Biochemist: A binder for the flagellar secretion chaperone FliS from Entomospira has to cover greasy helical surfaces while accommodating the polar and charged groups among them. How does an 88-residue helical minibinder manage that?

The target is: MIQNGGYSAYKNTKVMTASQAKLIVMLYAEVIRQINIALELMKKEDIVTQYAAINNALNKALDIVGELTASLDFEKGGDIARNLFSVYSYFTREINEANLTKKPQQLPEVLSLLMSLSEAWKAIDANKPDPSRSLNIAG

The starting binder is: SEELLEMLKSMLPHDLEIVEEAKEEGGEEFAELERMVREALESVESASDEDLMKFLLAILAYFQYLLMEVMGDGDDFAAAIRRRRRRR

The predicted pose of the binder on its target:
């Protein structure tokens, strides 16, 4: 019974999962913030004087996405962890492309996806995983 | 990112197999994830790409959460992230 994958023992002793969700939400928020900073700088009339600031913002975003990517546990998560790896790899690719071109490229889509992930984690953090409502959105 | 959506859709049958096995070992919380994956599979033809992507991302977030709960040491993922942030 206690050996049911460690689930019962883990659940009885842990408050850390809510703290982990808050940390993930904070990381997503910081990536979103840095991408928005870069996008605002890209709107400036004298964009060439903004290149260093754009690089700084997007490199901070890349560092955090890299940390999220490196934290994935492929042994425990298997193919589902690889799905999330693919999402983060897409973010990394598009942030790099925007930084190389100094143009928005697909950053608006990256923001939309990050906001969706953040909202999903916020729902988990609030201890209200009501996937029935999320499932109805798909239907 | 139609390529990303198609990749996530193509993995759904594998996702279901993993979640079914985890449900049998992890109890009731995996039952909800299983239902979500099944609904995604049933909806791949009828849902808009935008709605489906949003739902698939919610599935991934919930799966990641349950992995942290089930693997017995809930500190590994969060602790690693906190240690890396602390060095910043």
């Amino acid at each position: 019974m206690i050996q049911n994958g460690g689930y019962s023992a883990y659940k009885n002793t842990k408050v850390m999962t809510a703290s982990q969700a808050k940390l993930i939400v904070m990381l997503y928020a910081e990536v979103i913030r840095q991408i928005n900073i870069a996008l605002e700088l890209m709107k400036k009339e004298d964009i060439v004087t903004q290149y260093a600031a754009i690089n700084n913002a997007l490199n901070k975003a890349l560092d955090i996405v890299g940390e999220l990517t490196a934290s994935l546990d492929f042994e425990k998560g298997g193919d589902i962890a690889r799905n999330l790896f693919s999402v983060y790899s897409y973010f990394t690719r598009e942030i790099n492309e925007a930084n190389l071109t100094k143009k928005p490229q697909q950053l608006p889509e990256v923001l939309s996806l990050l906001m969706s992930l953040s909202e999903a984690w916020k729902a988990i953090d609030a201890n209200k995983p009501d996937p029935s409502r999320s499932l109805n959105i798909a239907g | 990112s139609e390529e990303l959506l198609e990749m996530l859709k193509s993995m759904l049958p594998h996702d279901l197999e993993i979640v079914e096995e985890a449900k049998e070992e992890g109890g009731e919380e995996f039952a909800e994830l299983e239902r979500m994956v099944r609904e995604a599979l049933e909806s791949v033809e009828s849902a808009s790409d935008e709605d489906l992507m949003k739902f698939l991302l919610a599935i991934l977030a919930y799966f990641q959460y349950l992995l942290m709960e089930v693997m017995g040491d809930g500190d590994d993922f969060a602790a690693a992230i906190r240690r890396r942030r602390r060095r910043r």

Structural biologist: It starts with its third helix along the target's hydrophobic residues, and its other helices add contacts around that. Every structure here is a computed model, and every outcome a prediction rather than a measurement.

Biochemist: Is the binder's Ala61Trp variant predicted to bind worse than the starting design?

Structural biologist: Yes, far worse. Ala61, in helix 3, rests against target Trp121, and with tryptophan there the binder has no reliable placement. The likely reason is that a space suited to a methyl group cannot take an indole. Alanine stays.

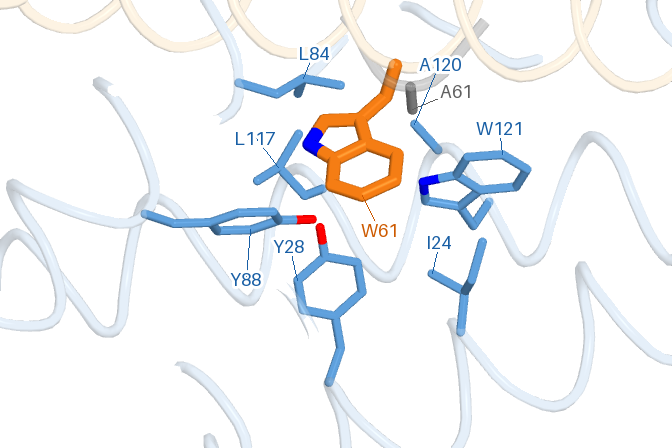
Ala61Trp near target Leu84, Leu117 and Trp121, with the old side chain gray, the new one orange and target residues blue. Dashes in these pictures mark polar contacts in a single prediction; the text goes by what most predictions agree on, which may be fewer bonds.

Biochemist: What is the expected affinity change for Met11Asn?

Structural biologist: A large predicted increase. Met11, in helix 1, only leans on target Asn83, while asparagine keeps that contact and adds a hydrogen bond. Pairing two amides plausibly suits this polar spot. Helix 1 loses some packing elsewhere, but binder Met36, Phe55 and Tyr62 pick up target Arg133. This becomes the best design so far.

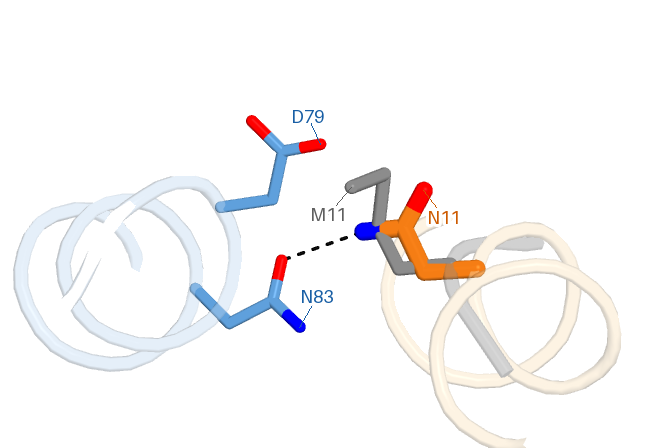
Met11Asn beside target Asp79 and Asn83.

Biochemist: Does Met36Leu make that a better or a worse binder in the models?

Structural biologist: A worse one, as modelled. Met36, in helix 2, lies against target Arg133, whereas leucine only grazes target Pro131 and Ser132. Binder Arg35 and Glu39 also lose hydrogen bonds to the target backbone. Methionine's longer, flexible reach seems useful, and it stays.

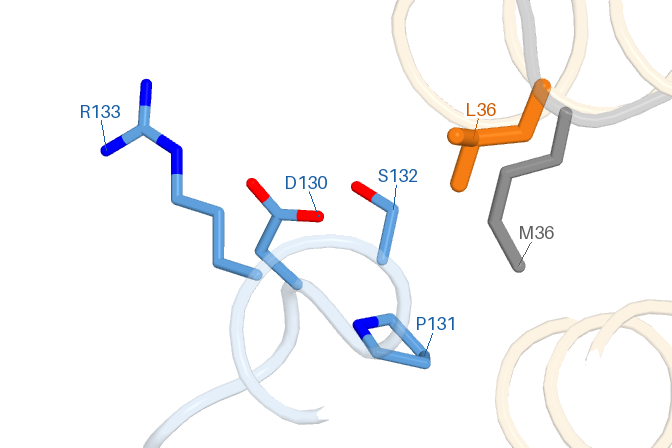
Met36Leu with target Pro131, Ser132 and Arg133.

Biochemist: If Ala40Phe were made, would predicted binding suffer?

Structural biologist: Yes, it is expected to suffer. Ala40, also in helix 2, brushes target Leu135, but phenylalanine finds no lasting partner, and neighboring binder Glu39 loses its hold on Leu135. The ring may disturb the local fit, despite some new packing elsewhere. Alanine is kept.

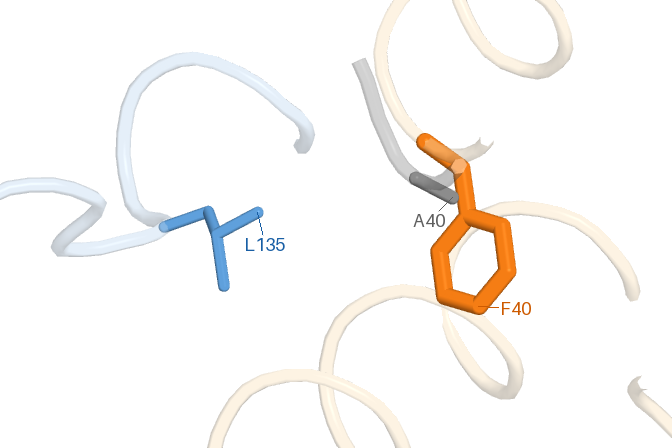
Ala40Phe near target Leu135.

Biochemist: True or false: Asp15Phe, Ala22Met and Ala80Arg together strengthen predicted binding.

Structural biologist: False; computed binding is essentially unchanged. In helix 1, Phe15 keeps aspartate's contact with target Ile80 and adds Asn83, while position 22 has no consistent partner before or after. Arg80, in helix 4, only skims the target. The binder shifts, and its Arg35 and Glu69 lose hydrogen bonds, so gains and losses may cancel. The set is not carried forward.

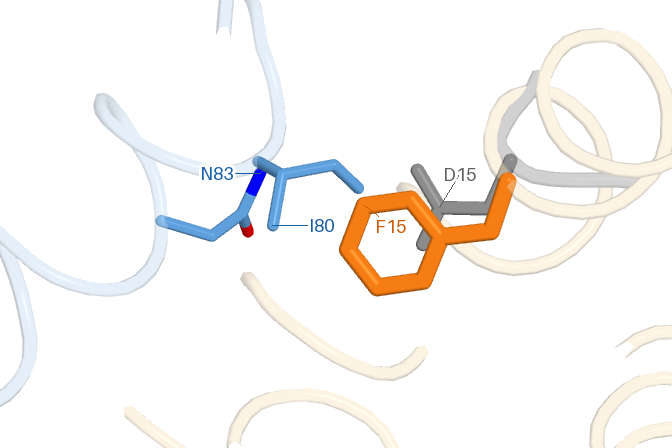
Asp15Phe with target Ile80 and Asn83.

Biochemist: True or false: Asp15Phe, Ile18Glu and Asp75Pro together would cost some predicted binding.

Structural biologist: False; the model gains binding. Phe15 now spreads over target Asp79, Ile80 and Asn83. Ile18 in helix 1 and Asp75 in a loop have no stable partners, but Glu18 hydrogen-bonds to the backbone of target Asp79, despite their like charges, and Pro75 meets target Ser71. The binder shifts, and its His14 loses a hydrogen bond to Asp79. No single replacement can take the credit, and all three enter the best design so far.

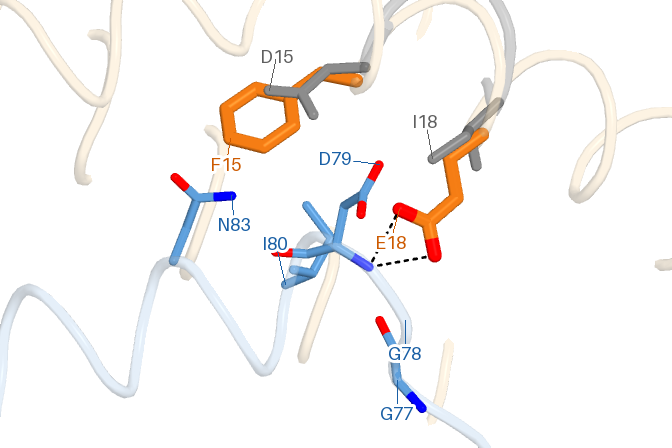
Asp15Phe and Ile18Glu with target Gly78, Asp79, Ile80 and Asn83.

Biochemist: Is Gln64Lys expected to bind worse than the best design so far?

Structural biologist: Yes, the prediction is much worse. Gln64, in helix 3, fits against target Leu84 and Trp121. Lysine keeps Trp121 and hydrogen-bonds to the backbone of target Ser71, but it leaves Leu84 and the binder moves. Putting a charge in such greasy surroundings probably costs more than that bond repays. Glutamine stays.

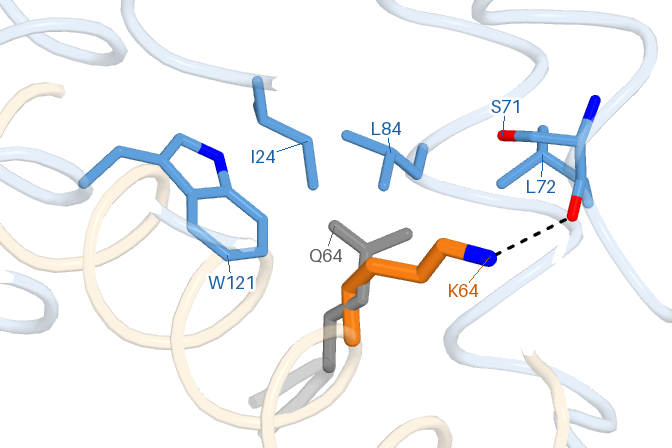
Gln64Lys among target Ser71, Leu84 and Trp121.

Biochemist: What affinity change is expected from Phe15Leu, Leu57Glu and Phe63Pro together?

Structural biologist: A large predicted decrease, with no dependable complex. Beforehand, binder Phe15 and Phe63 both touch target Ile80, and Leu57 sits against target Val87, Leu113 and Leu117. Glutamate would bring charge into that hydrophobic patch, and proline could distort helix 3. Their effects cannot be separated from that of shrinking Phe15, and all are dropped.

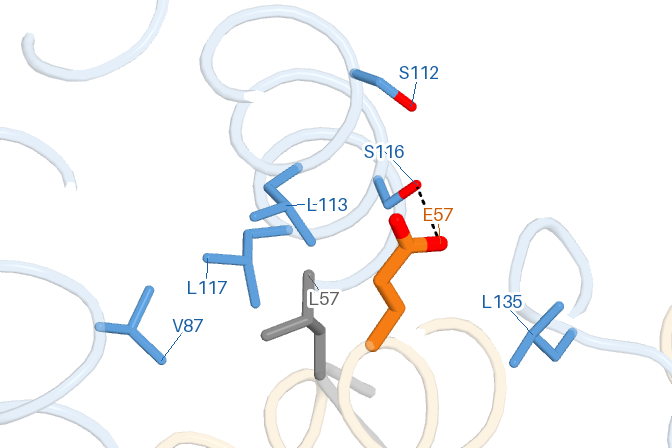
Leu57Glu with target Val87, Leu113 and Leu117.

Biochemist: Do Phe55Leu, Leu57Phe and Arg84Tyr give a better or a worse predicted binder?

Structural biologist: A worse one, by prediction. Phe55, in helix 3, lines the target from Ser132 to Leu135, and leucine loses that contact. Phe57 keeps the same partners as Leu57. In helix 4, Tyr84 retains target Ile64 and adds Lys60 and a hydrogen bond to Glu30. Losing the ring at 55 is a plausible cause, but the binder also shifts and no replacement is isolated. None is kept.

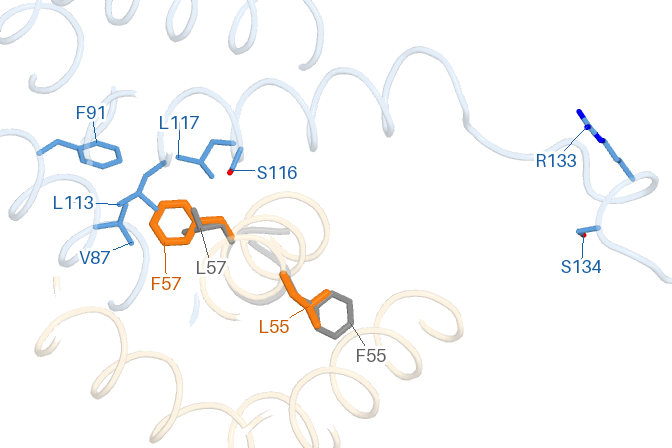
Leu57Phe and Phe55Leu with target Val87, Leu113, Leu117, Arg133 and Ser134.

Biochemist: Would modelled binding suffer with Ser1Lys?

Structural biologist: Yes, it is predicted to weaken. At the binder's N-terminus, Ser1 touches target Tyr90, and its backbone hydrogen-bonds to target Glu109. Lysine keeps Tyr90 but loses that bond, which may explain the decline; no salt bridge appears in its place. Serine remains.

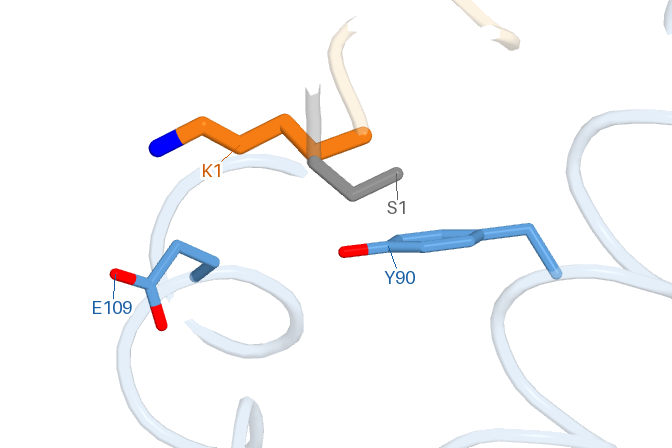
Ser1Lys beside target Tyr90 and Glu109.

Biochemist: True or false: Arg83Lys strengthens computed binding.

Structural biologist: False; predicted binding is about the same. Either side chain reaches from helix 4 to form a salt bridge with target Glu67, which suggests that either positive group serves. Arginine is retained.

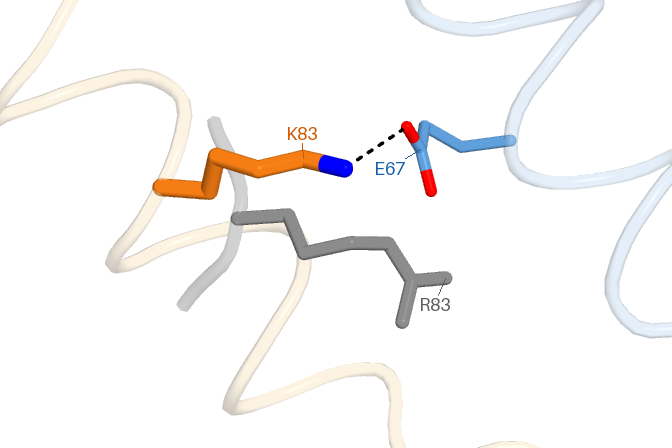
Arg83Lys with target Glu67.

Biochemist: True or false: Met53Arg, Ala61Trp and Arg87Tyr would cost some expected binding.

Structural biologist: True, much predicted binding is lost, and no convincing arrangement emerges. Before the replacements, binder Met53 touches target Leu113, Ala61 meets target Trp121, and Arg87 forms a salt bridge with target Glu67. Ala61Trp alone is very damaging in the starting design and could suffice here, so the other two cannot be judged. The variant is discarded.

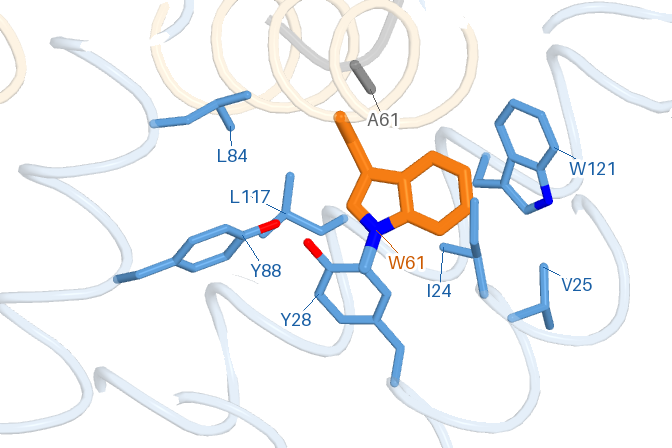
Ala61Trp among target Tyr28, Leu84, Tyr88 and Trp121.

Biochemist: Is Glu39Thr predicted to bind worse than the best design so far?

Structural biologist: No, it is predicted to bind better. Glu39, in helix 2, lies against target Ser134 and Leu135 and hydrogen-bonds to the latter's backbone, while threonine hardly reaches target Ile137. The complex rearranges, with binder Met36 moving from target Arg133 to Pro129 and Asp130. Threonine's own contacts don't explain the gain, though the target loop may settle more comfortably. This is now the best design so far.

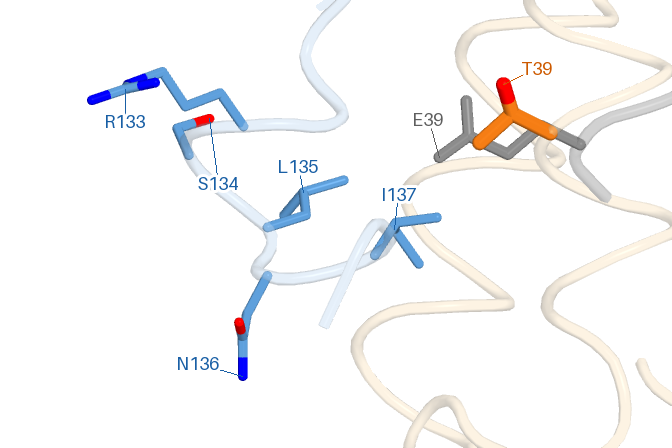
Glu39Thr with target Ser134, Leu135 and Ile137.

Biochemist: What is the expected affinity change for Met68Phe?

Structural biologist: None to speak of in the prediction. Both side chains, late in helix 3, rest on target Gln20. Some packing is gained elsewhere, while binder Phe77 loses target Leu68. The ring offers no evident advantage, so methionine stays.

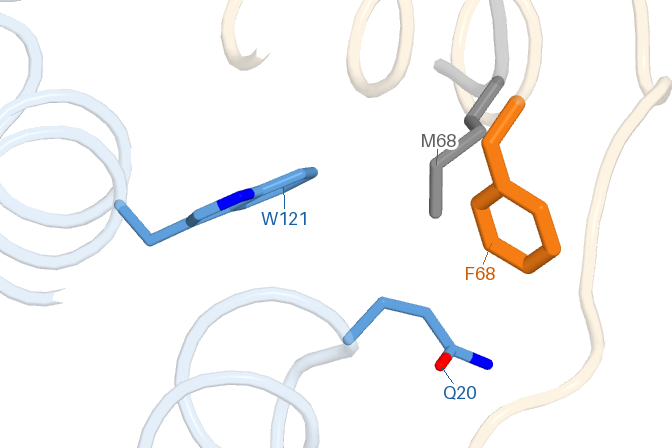
Met68Phe near target Gln20 and Trp121.

Biochemist: Does Ala61Tyr make for a better or a worse modelled binder?

Structural biologist: A far worse one, as computed. Where alanine fits against target Trp121, tyrosine leaves the binder without a credible position. As with tryptophan, the ring is probably too large. Alanine is kept.

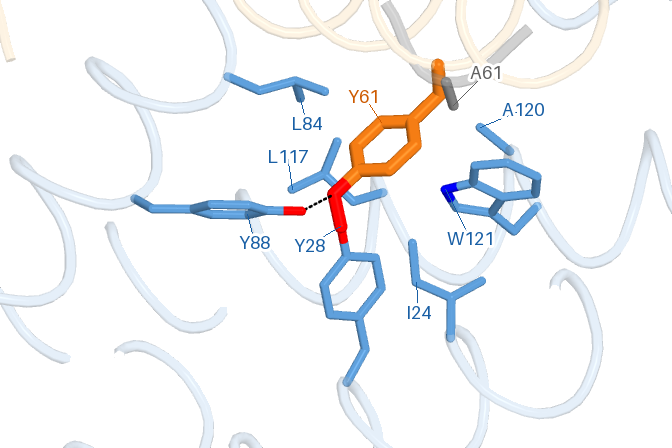
Ala61Tyr among target Leu84, Leu117, Ala120 and Trp121.

Biochemist: If Phe55Val were made, would predicted binding suffer?

Structural biologist: Yes, it is expected to fall. Binder Phe55 now touches target Pro131, Ser132 and Ile137; valine keeps the first two and trades Ile137 for Leu135. Other contacts appear, but binder Lys54 loses target Leu135 and binder Asp73 loses its packing against target Lys76. A broad ring may support this stretch better than a small branched group, consistent with the variant containing Phe55Leu. Phenylalanine stays.

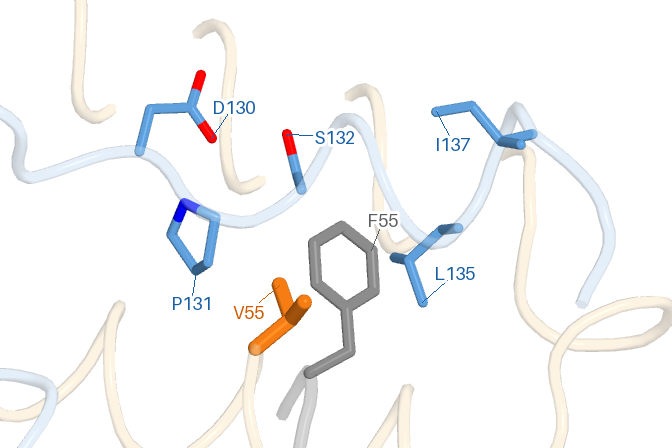
Phe55Val with target Pro131, Ser132, Leu135 and Ile137.

Biochemist: Which design is best overall?

Structural biologist: The one carrying Met11Asn, Asp15Phe, Ile18Glu, Glu39Thr and Asp75Pro. It is predicted to bind far better than the start, with a confidently modelled interface.

Its sequence is: SEELLEMLKSNLPHFLEEVEEAKEEGGEEFAELERMVRTALESVESASDEDLMKFLLAILAYFQYLLMEVMGDGPDFAAAIRRRRRRR

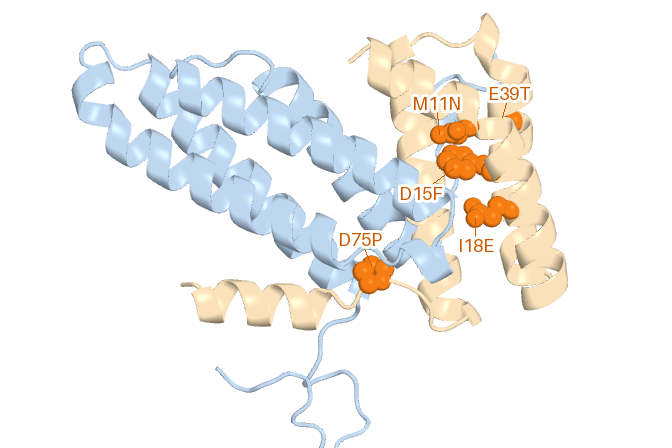
The whole final complex, with the target pale blue, the binder pale orange and side chains that differ from the start as orange spheres.

Biochemist: So what does this target want from a binder?

Structural biologist: The predictions favor a largely hydrophobic helix 3, with Leu57 against target Leu113 and Leu117, small Ala61 and neutral Gln64 against target Trp121, and aromatic Phe55 by target Pro131. In helix 1 they favor Asn11 hydrogen-bonding to target Asn83, plus Phe15 and Glu18 as a set with the loop's Pro75. Ser1 is preferred to lysine, and in helix 2, flexible Met36 and short Thr39. Helix 4 supplies Phe77 for the greasy patch around target Ile24, and a positive charge at 83 for target Glu67.

They argue most strongly against large rings at binder position 61 and lysine at 64, and also against phenylalanine at 40 or a smaller side chain at 55. Charge at 57 and proline within helix 3 look unwise too, though that evidence comes only from a combined variant.